# Side-chain changes in a minibinder against a RiboL-PSP-HEPN domain protein

Target, a RiboL-PSP-HEPN domain-containing protein from Gammaproteobacteria: MEKFIEFEDITKPDERHGLIDDLTGTRLTLESMYQALDEIKLVGFVPEEIQSQFNVTKNLTIYTWYSYSLDPVAQLKTYILIEHALKLKFDKENWSFPKLIRKAISRGWIKDSGFSHIEVDPEDDTKYVRKMIGILPSLRNSAAHGSNGLHQNAVGHIKICSEWINQLFSQEDEHDQAGKADE

Starting binder, 63 residues: GKTPYELNQAHEIVAQGVQYVEMIKSGKTSPEELELFLSVIKEDAKKDPEALKIALDYIEKNK

Predicted starting complex, target first:
């Protein structure tokens, strides 16, 4: 049961970190969390609007140090940002999230090899991302409705989010020109 | 040695194990959701068998 924090506690680490430190035998610190987030970079031709929103999400994730329950809020922001980046890349505000993902895959912009957590099938470099057509919009909807099935890992979600964005904006080639032509 | 990102991920995997036990104890999480959550822990821990072992041992001890 999450309670409204007492004023005296607002600058204290969330107590739940202590249990995890004990279990792992390794102390997580605010600095080490910052360093984990700092490793995650947007690269290439990412628009300033997307960079700014990505940094807001990283900043929010730093504050999960003080309140673990902010973790799902940060996760929701990553789903929203992926959808926003897709809409910006296609210049299509009215396309559904699943359609955006499907079209990005068909254009060759998003592939399994662009994700560090995926073991790529050498015969099919879109196996994982095709599943995301259904899964990612479902996760976004579930998080928006306050699902209790939280998967504590906002930092990991920021990493995956960066990989979506970096793939989308890594190129200024015929794929980008073709995306504009679909208007 | 692990990078800062990898150290953070190890802690998050163990935190997911702790959360799994809380979901069981709440009685409000369906068996299907519990199974899905456990599969996410295992997938997230694919490259960190030590963190996975800690998470699974915690679940076994406290469920």
């Amino acid at each position: 049961m999450e309670k409204f924090i007492e004023f005296e506690d607002i600058t204290k680490p969330d107590e739940r970190h202590g249990l995890i430190d004990d279990l792992t035998g390794t102390r997580l610190t605010l600095e080490s969390m910052y360093q984990a987030l700092d490793e995650i970079k947007l690269v290439g031709f990412v628009p300033e609007e997307i960079q700014s929103q990505f940094n807001v999400t990283k900043n929010l994730t730093i504050y999960t140090w003080y309140s673990y329950s902010l973790d799902p809020v940060a996760q929701l922001k990553t789903y929203i940002l992926i959808e926003h980046a897709l809409k910006l890349k296609f210049d299509k505000e009215n396309w559904s999230f699943p359609k955006l993902i499907r079209k990005a895959i068909s254009r060759g912009w998003i592939k399994d090899s662009g994700f560090s957590h995926i073991e790529v099938d050498p015969e099919d470099d879109t196996k994982y991302v095709r599943k995301m057509i259904g899964i990612l919009p479902s996760l976004r909807n579930s998080a928006a409705h306050g699902s209790n099935g939280l998967h504590q890992n906002a930092v990991g979600h920021i990493k995956i989010c960066s990989e979506w964005i970096n793939q989308l904006f890594s190129q200024e080639d015929e794929h980008d020109q073709a995306g504009k032509a679909d208007e | 040695g692990k990078t800062p990102y990898e150290l953070n991920q190890a802690h998050e995997i163990v935190a997911q194990g702790v959360q799994y036990v809380e979901m069981i104890k709440s009685g409000k999480t369906s068996p299907e959701e519990l199974e899905l959550f456990l599969s996410v822990i295992k997938e997230d821990a694919k490259k960190d068998p030590e963190a996975l072992k800690i998470a699974l041992d915690y679940i076994e001890k406290n469920k």

The binder's first helix lies across target helical residues from Ile20 to Ile40 and the stretch from Leu150 to Lys159. Its second and third helices touch the edges of this site. All structures and binding effects here are computed predictions, and none is an experimental finding.

Each mutant is compared with the parent sequence, meaning the best design so far. Changed residues belong to the binder, and their contact partners to the target.

## His11 to Thr

His11 packs against target Ile20, Thr24, Thr26 and Leu28, and hydrogen-bonds to Asp21, Thr24 and the Thr26 backbone. If it became Thr, binding would probably be severely compromised. Thr11 touches only Ile20 and seems too short to reach the polar partners.

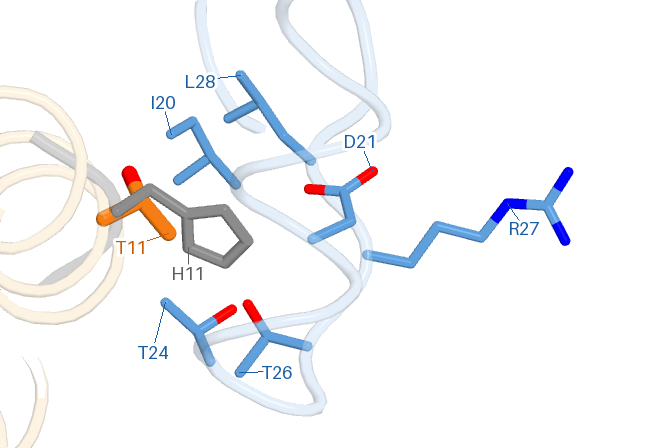
His11 to Thr near target Ile20, Asp21, Thr24 and Thr26, with the old side chain gray, the new one orange and target residues blue. Dashes in these pictures mark polar contacts in a single prediction; the text goes by what most predictions agree on, which may be fewer bonds.

## Glu12 to Thr, Val14 to Tyr, Gln16 to Ser

Glu12 touches target Asn153 near the like-charged Asp71, Val14 rests on Ile20, Leu23 and Thr24, and Gln16 hydrogen-bonds to the Gln152 backbone. This mutant's predicted affinity falls below the parent's. Thr12 adds Gln152, but Tyr14 loses Leu23, Ser16 has no steady partner, and binder His11 loses its bond to Asp21. Any of these losses could contribute.

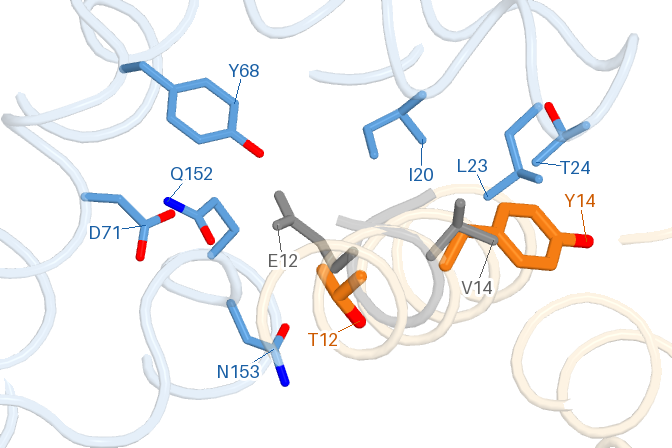
Val14 to Tyr and Glu12 to Thr, with target Ile20, Leu23, Thr24 and Asn153.

## Asn8 to Phe, Glu43 to Asp

Asn8 touches target Ala36 and Val155, while Glu43 grazes His117. With both changes, the modelled association improves, and this becomes the parent sequence. Phe8 adds Leu28, Ser32 and Met33, whereas Asp43 only brushes His117 and Tyr128. A ring filling a largely hydrophobic pocket is the likelier cause, though neither change is tested alone.

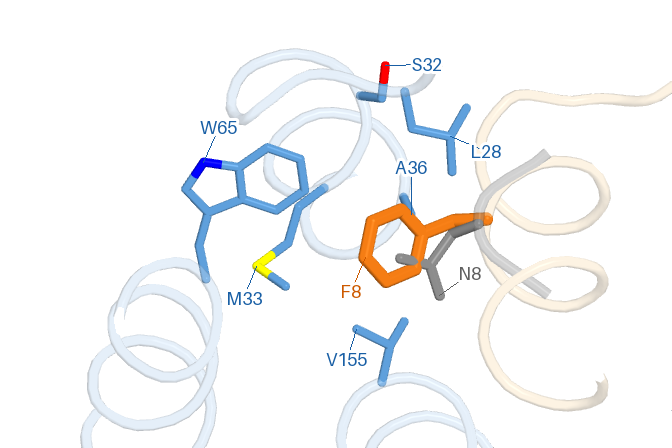
Asn8 to Phe, with target Leu28, Ser32, Met33, Ala36 and Val155.

## Val14 to Gln, Ser26 to Thr, Phe37 to Gln

Val14 sits on target Ile20, Leu23 and Thr24, Phe37 meets His151, and Ser26 has no steady partner. Relative to the parent, these changes make the predicted interaction much weaker. No reliable bound arrangement emerges, so contacts cannot explain it. Polar Gln may simply be a poor replacement for hydrophobic side chains here.

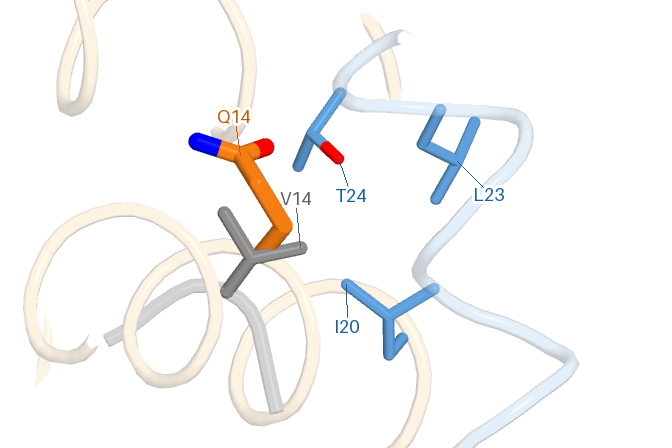
Val14 to Gln, with target Ile20, Leu23 and Thr24.

## His11 to Thr, Ile54 to Arg

His11 still bonds to target Asp21, Thr24 and Thr26, and Ile54 rests on Leu23. If both changes were made, binding would probably be about the same. Thr11 again loses the hydrogen bonds but now keeps packing against Ile20, Thr24 and Leu28, while Arg54 bonds to the Thr24 backbone. Arg54 or the inherited Phe8 may cushion the loss. The parent stays.

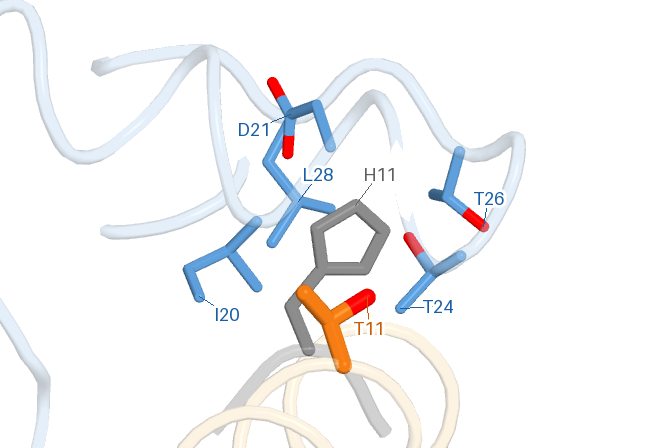
His11 to Thr, with target Ile20, Asp21, Thr24, Thr26 and Leu28.

## Tyr5 to Trp, Ser26 to Asn, Asp44 to Gly

Tyr5 contacts target Ala36, Ile40, Val155, Gly156 and Lys159, and its backbone bonds to Glu39. Asp44 hydrogen-bonds to Asn153, and Ser26 has no steady partner. The mutant's computed affinity drops sharply. Trp5 retains only Lys159, suggesting it is too bulky. Gly44 also loses the Asn153 bond and may loosen the second helix, while Asn26 finds no partner.

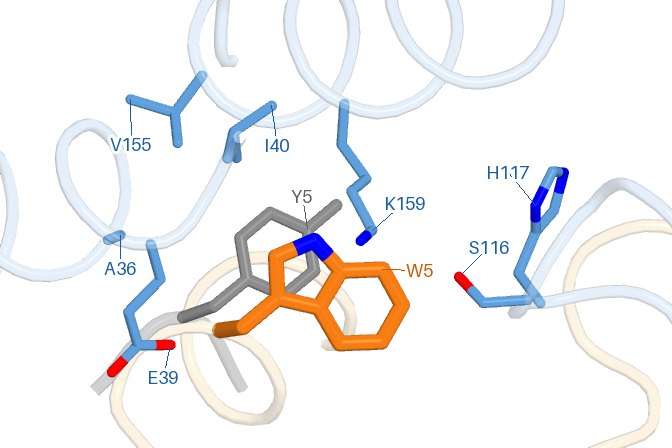
Tyr5 to Trp, with target Ala36, Glu39, Ile40, Val155 and Lys159.

## Tyr5 to Phe, Ala15 to Pro, Phe37 to Pro

Tyr5 lies between target Ile40 and Lys159, Ala15 touches Ile20 and Gln152, and Phe37 meets His151. With these changes, the modelled association deteriorates badly, leaving no trustworthy complex. Proline lacks the backbone NH that a helix needs, so the prolines are the main suspects, and Phe5 cannot be judged.

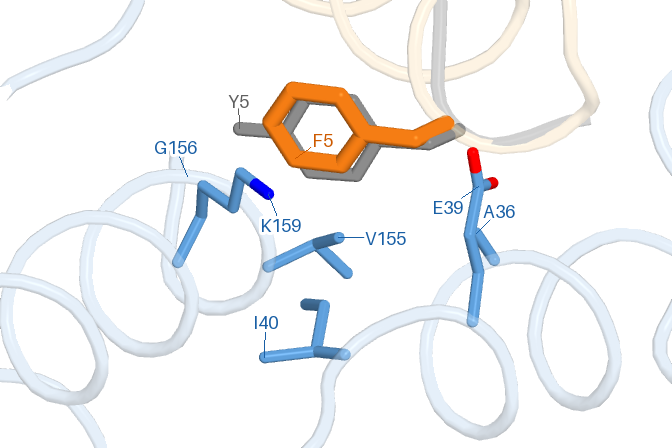
Tyr5 to Phe, with target Ala36, Ile40, Val155 and Lys159.

## Glu12 to Phe

Glu12 packs against target Asn153 and bonds to its backbone, close to Asp71. Relative to the parent, Phe makes the predicted interaction weaker. The ring reaches Asn153, Gly156, His157 and Ile160, but the hydrogen bond goes, and binder Ala15 and Val18 leave target Ile20 and Leu19. The helix may have to shift to accommodate the ring in this parent.

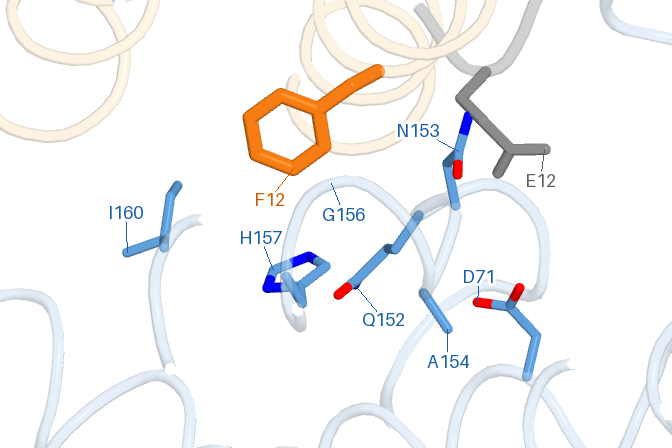
Glu12 to Phe, with target Asp71, Asn153, Gly156, His157 and Ile160.

## Glu12 to Arg

Glu12 bonds to the target's Asn153 backbone despite the nearby negative charge of Asp71. If it became Arg, binding would probably be compromised. Arg12 touches only Gln152 and forms no salt bridge with Asp71, so reversing the charge apparently buys nothing to replace the Asn153 contact.

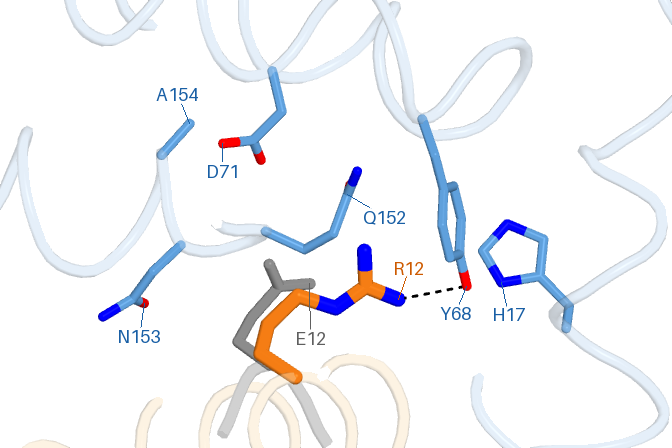
Glu12 to Arg, with target Asp71, Gln152 and Asn153.

## Gln9 to Glu, Glu12 to Asp, Asp43 to Ala

Gln9 and Glu12 both hydrogen-bond to target Asn153, and Asp43 skims His117 and Tyr128. Predicted affinity decreases for this mutant. Glu9 and Ala43 have no steady partners, and the shorter Asp12 touches Asn153 without bonding. The lost hydrogen bonds are a plausible cause.

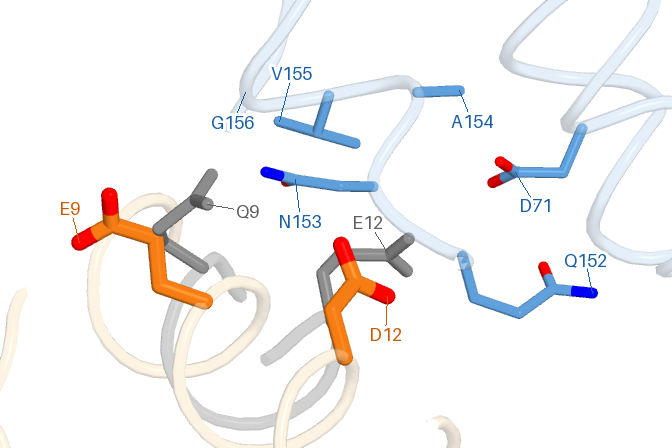
Glu12 to Asp and Gln9 to Glu, with target Asp71, Asn153 and Gly156.

## Tyr5 to Leu

Tyr5 spans target Ala36, Ile40, Val155, Gly156 and Lys159. With Leu, the modelled association improves, giving a new parent sequence. Leu5 gives up Val155 and Gly156, keeps the rest along with the backbone bond to Glu39, and also packs against Glu39. Binder Pro4 and Leu7 gain target Ala36 and Leu28, so the smaller side chain may let the helix seat better.

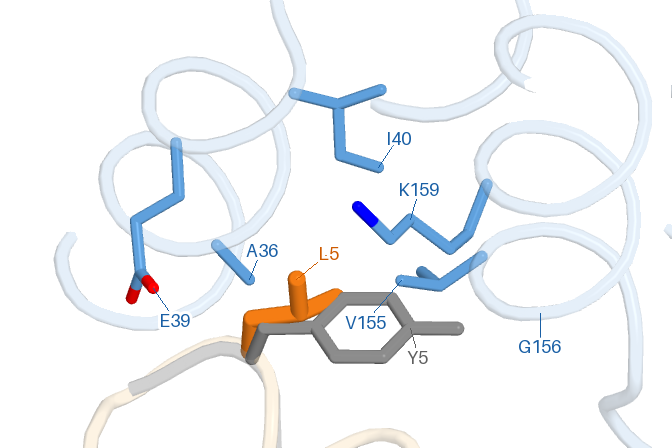
Tyr5 to Leu, with target Ala36, Glu39, Ile40 and Lys159.

## Leu5 to Val, Leu7 to Phe, Gln16 to Glu

Leu5 contacts target Ala36, Glu39, Ile40 and Lys159, Leu7 touches Leu28, and Gln16 bonds to the Gln152 backbone. Relative to the parent, these changes make the predicted interaction far weaker. Val5 keeps the same partners, but Phe7 only grazes Leu28 and Glu16 bonds to Asn153 instead. Binder Gln19 also loses its bonds to the Leu150 and His151 backbones. No single change can be blamed.

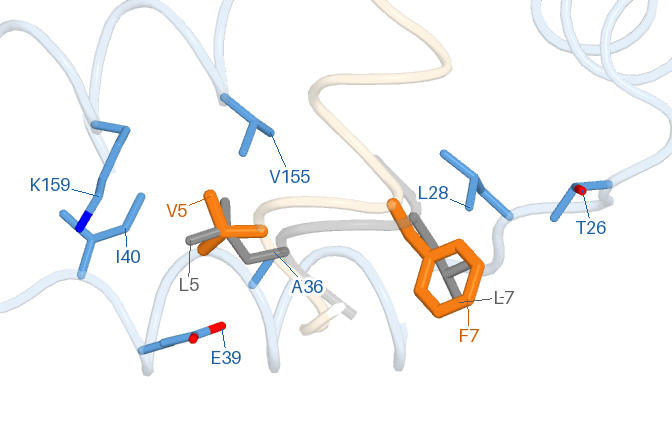
Leu5 to Val and Leu7 to Phe, with target Leu28, Ala36, Ile40 and Lys159.

## Gln9 to Phe

In this parent, Gln9 only brushes target Lys159. If it became Phe, binding would probably be essentially untouched, so the parent stays. The ring gains His117, Gly156 and Ile160, perhaps offset by binder Leu7 and Val18 leaving target Leu28 and Leu19.

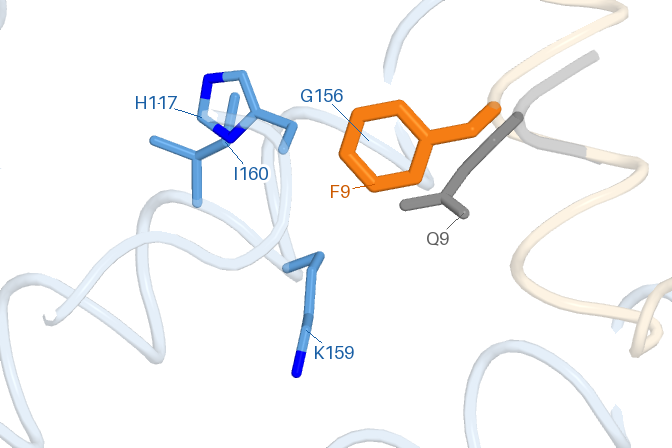
Gln9 to Phe, with target His117, Gly156, Lys159 and Ile160.

## Glu12 to Phe, alongside Leu5

Glu12, still near target Asp71, now bonds to the backbones of Ala154, Val155 and Gly156. The Phe mutant's computed affinity increases, and it becomes the parent sequence. The ring again covers Asn153, Gly156, His157 and Ile160, while binder Glu33 and Leu36 gain target Ser138 and Lys131.

This differs from the earlier Phe12 mutant only at position 5. Tyr5 also touches Gly156 and Leu5 does not, so Leu may leave room for the ring to settle.

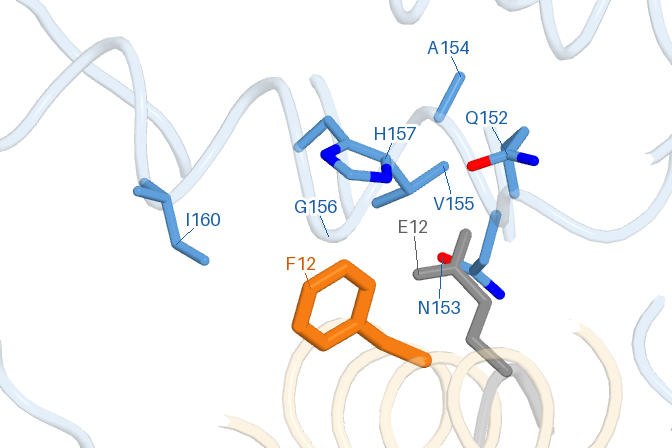
Glu12 to Phe, with target Asn153, Gly156, His157 and Ile160.

## Gln9 to Phe, Gln19 to Lys, Lys46 to Ala

Gln9 grazes target Lys159, Gln19 hydrogen-bonds to Gln152, and Lys46 touches Glu119. With these changes, the modelled association improves, and all are carried forward. Phe9 packs against His117, Gly156, Lys159 and Ile160, Lys19 keeps the Gln152 bond, and Ala46 makes only glancing contact. Phe9 may form a joint aromatic patch with Phe12, but it was neutral alone in an earlier parent, and the other changes could matter.

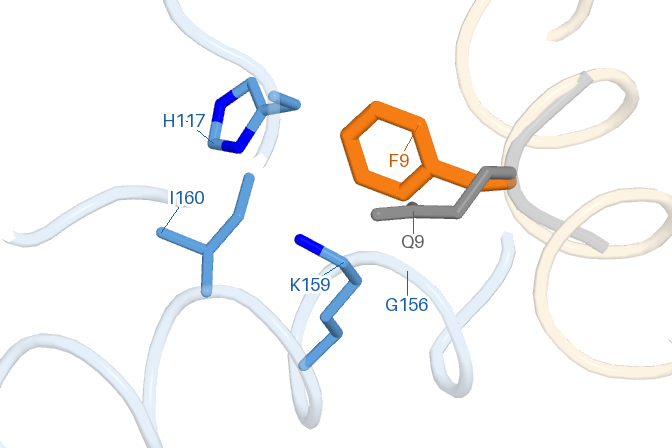
Gln9 to Phe, with target His117, Gly156, Lys159 and Ile160.

## Phe8 to Trp, Val18 to Phe

Phe8 fills the pocket around target Leu28, Met33 and Val155, and Val18 touches His151. Relative to the parent, these changes make the predicted interaction neither stronger nor weaker, and they are not kept. Trp8 reaches Trp65 and bonds to Ser32, and Phe18 adds Ile20 and Leu23. The gains may be cancelled as binder His11 loses its Thr26 bond and Val14 leaves Leu23 and Thr24.

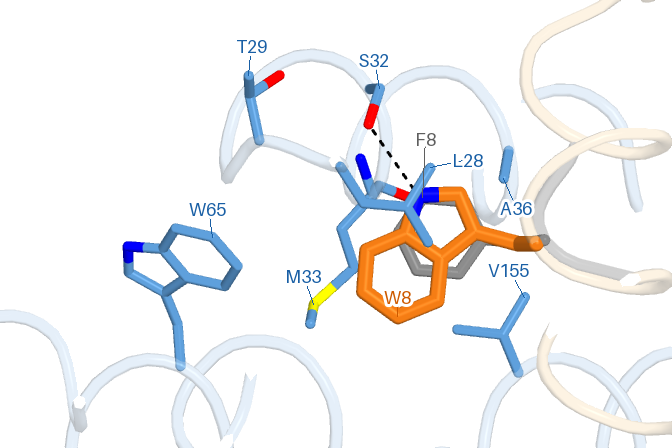
Phe8 to Trp, with target Leu28, Ser32, Met33, Trp65 and Val155.

## Phe9 to Ile, His11 to Asn, Ala46 to Glu

Phe9 covers target His117, Gly156, Lys159 and Ile160, His11 bonds to Asp21, Thr24 and Thr26, and Ala46 skims His117 and Glu119. If these changes were made, binding would probably be compromised. Ile9 keeps only Lys159, and Asn11 loses the hydrogen bonds. Glu46 bonds to the Glu119 backbone but sits near its like charge. Each could contribute.

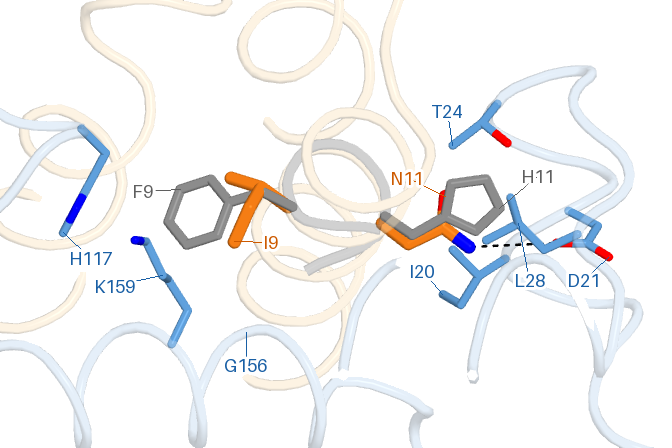
His11 to Asn and Phe9 to Ile, with target Asp21, Thr24, His117 and Lys159.

## What the predictions favor for this target

The best design is the mutant that introduces Phe9, Lys19 and Ala46, and it also inherits Leu5, Phe8, Phe12 and Asp43. It is predicted to bind far better than the start, with a confidently modelled interface.

Final sequence: GKTPLELFFAHFIVAQGVKYVEMIKSGKTSPEELELFLSVIKDDAAKDPEALKIALDYIEKNK

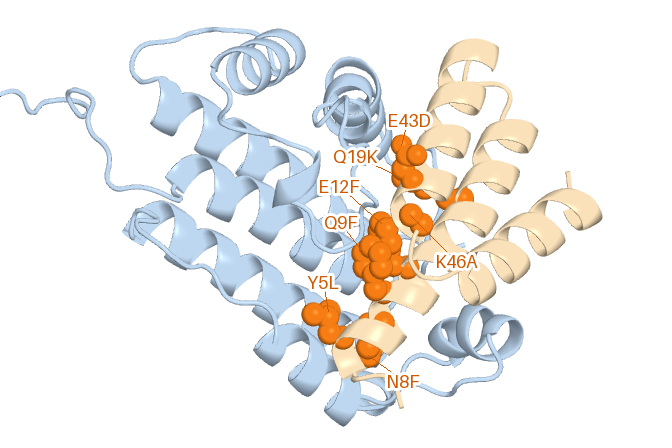
The final complex, with the target pale blue, the binder pale orange and side chains that differ from the start as orange spheres.

The binder's first helix carries most of the interface. The predictions favor a medium hydrophobic side chain, Leu, at position 5 against target Ala36 and Ile40, and an aromatic ring at 8 between Leu28, Met33 and Val155. Phe12 suits the surface around target Gly156 and Ile160 when paired with Leu5, and Phe9 is a less certain addition there.

Around these, the predictions favor His11 for hydrogen bonds to target Asp21, Thr24 and Thr26, a compact hydrophobic residue at 14, and long polar side chains at 16 and 19 to reach Gln152. The second helix adds packing against target Ile135 and a salt bridge from Asp43 to Lys131.

The predictions argue against Arg12, Phe12 alongside Tyr5, and shortening His11 without compensation. On evidence from combined changes only, they also disfavor Trp5, helical prolines, and Gln at 14 or 37.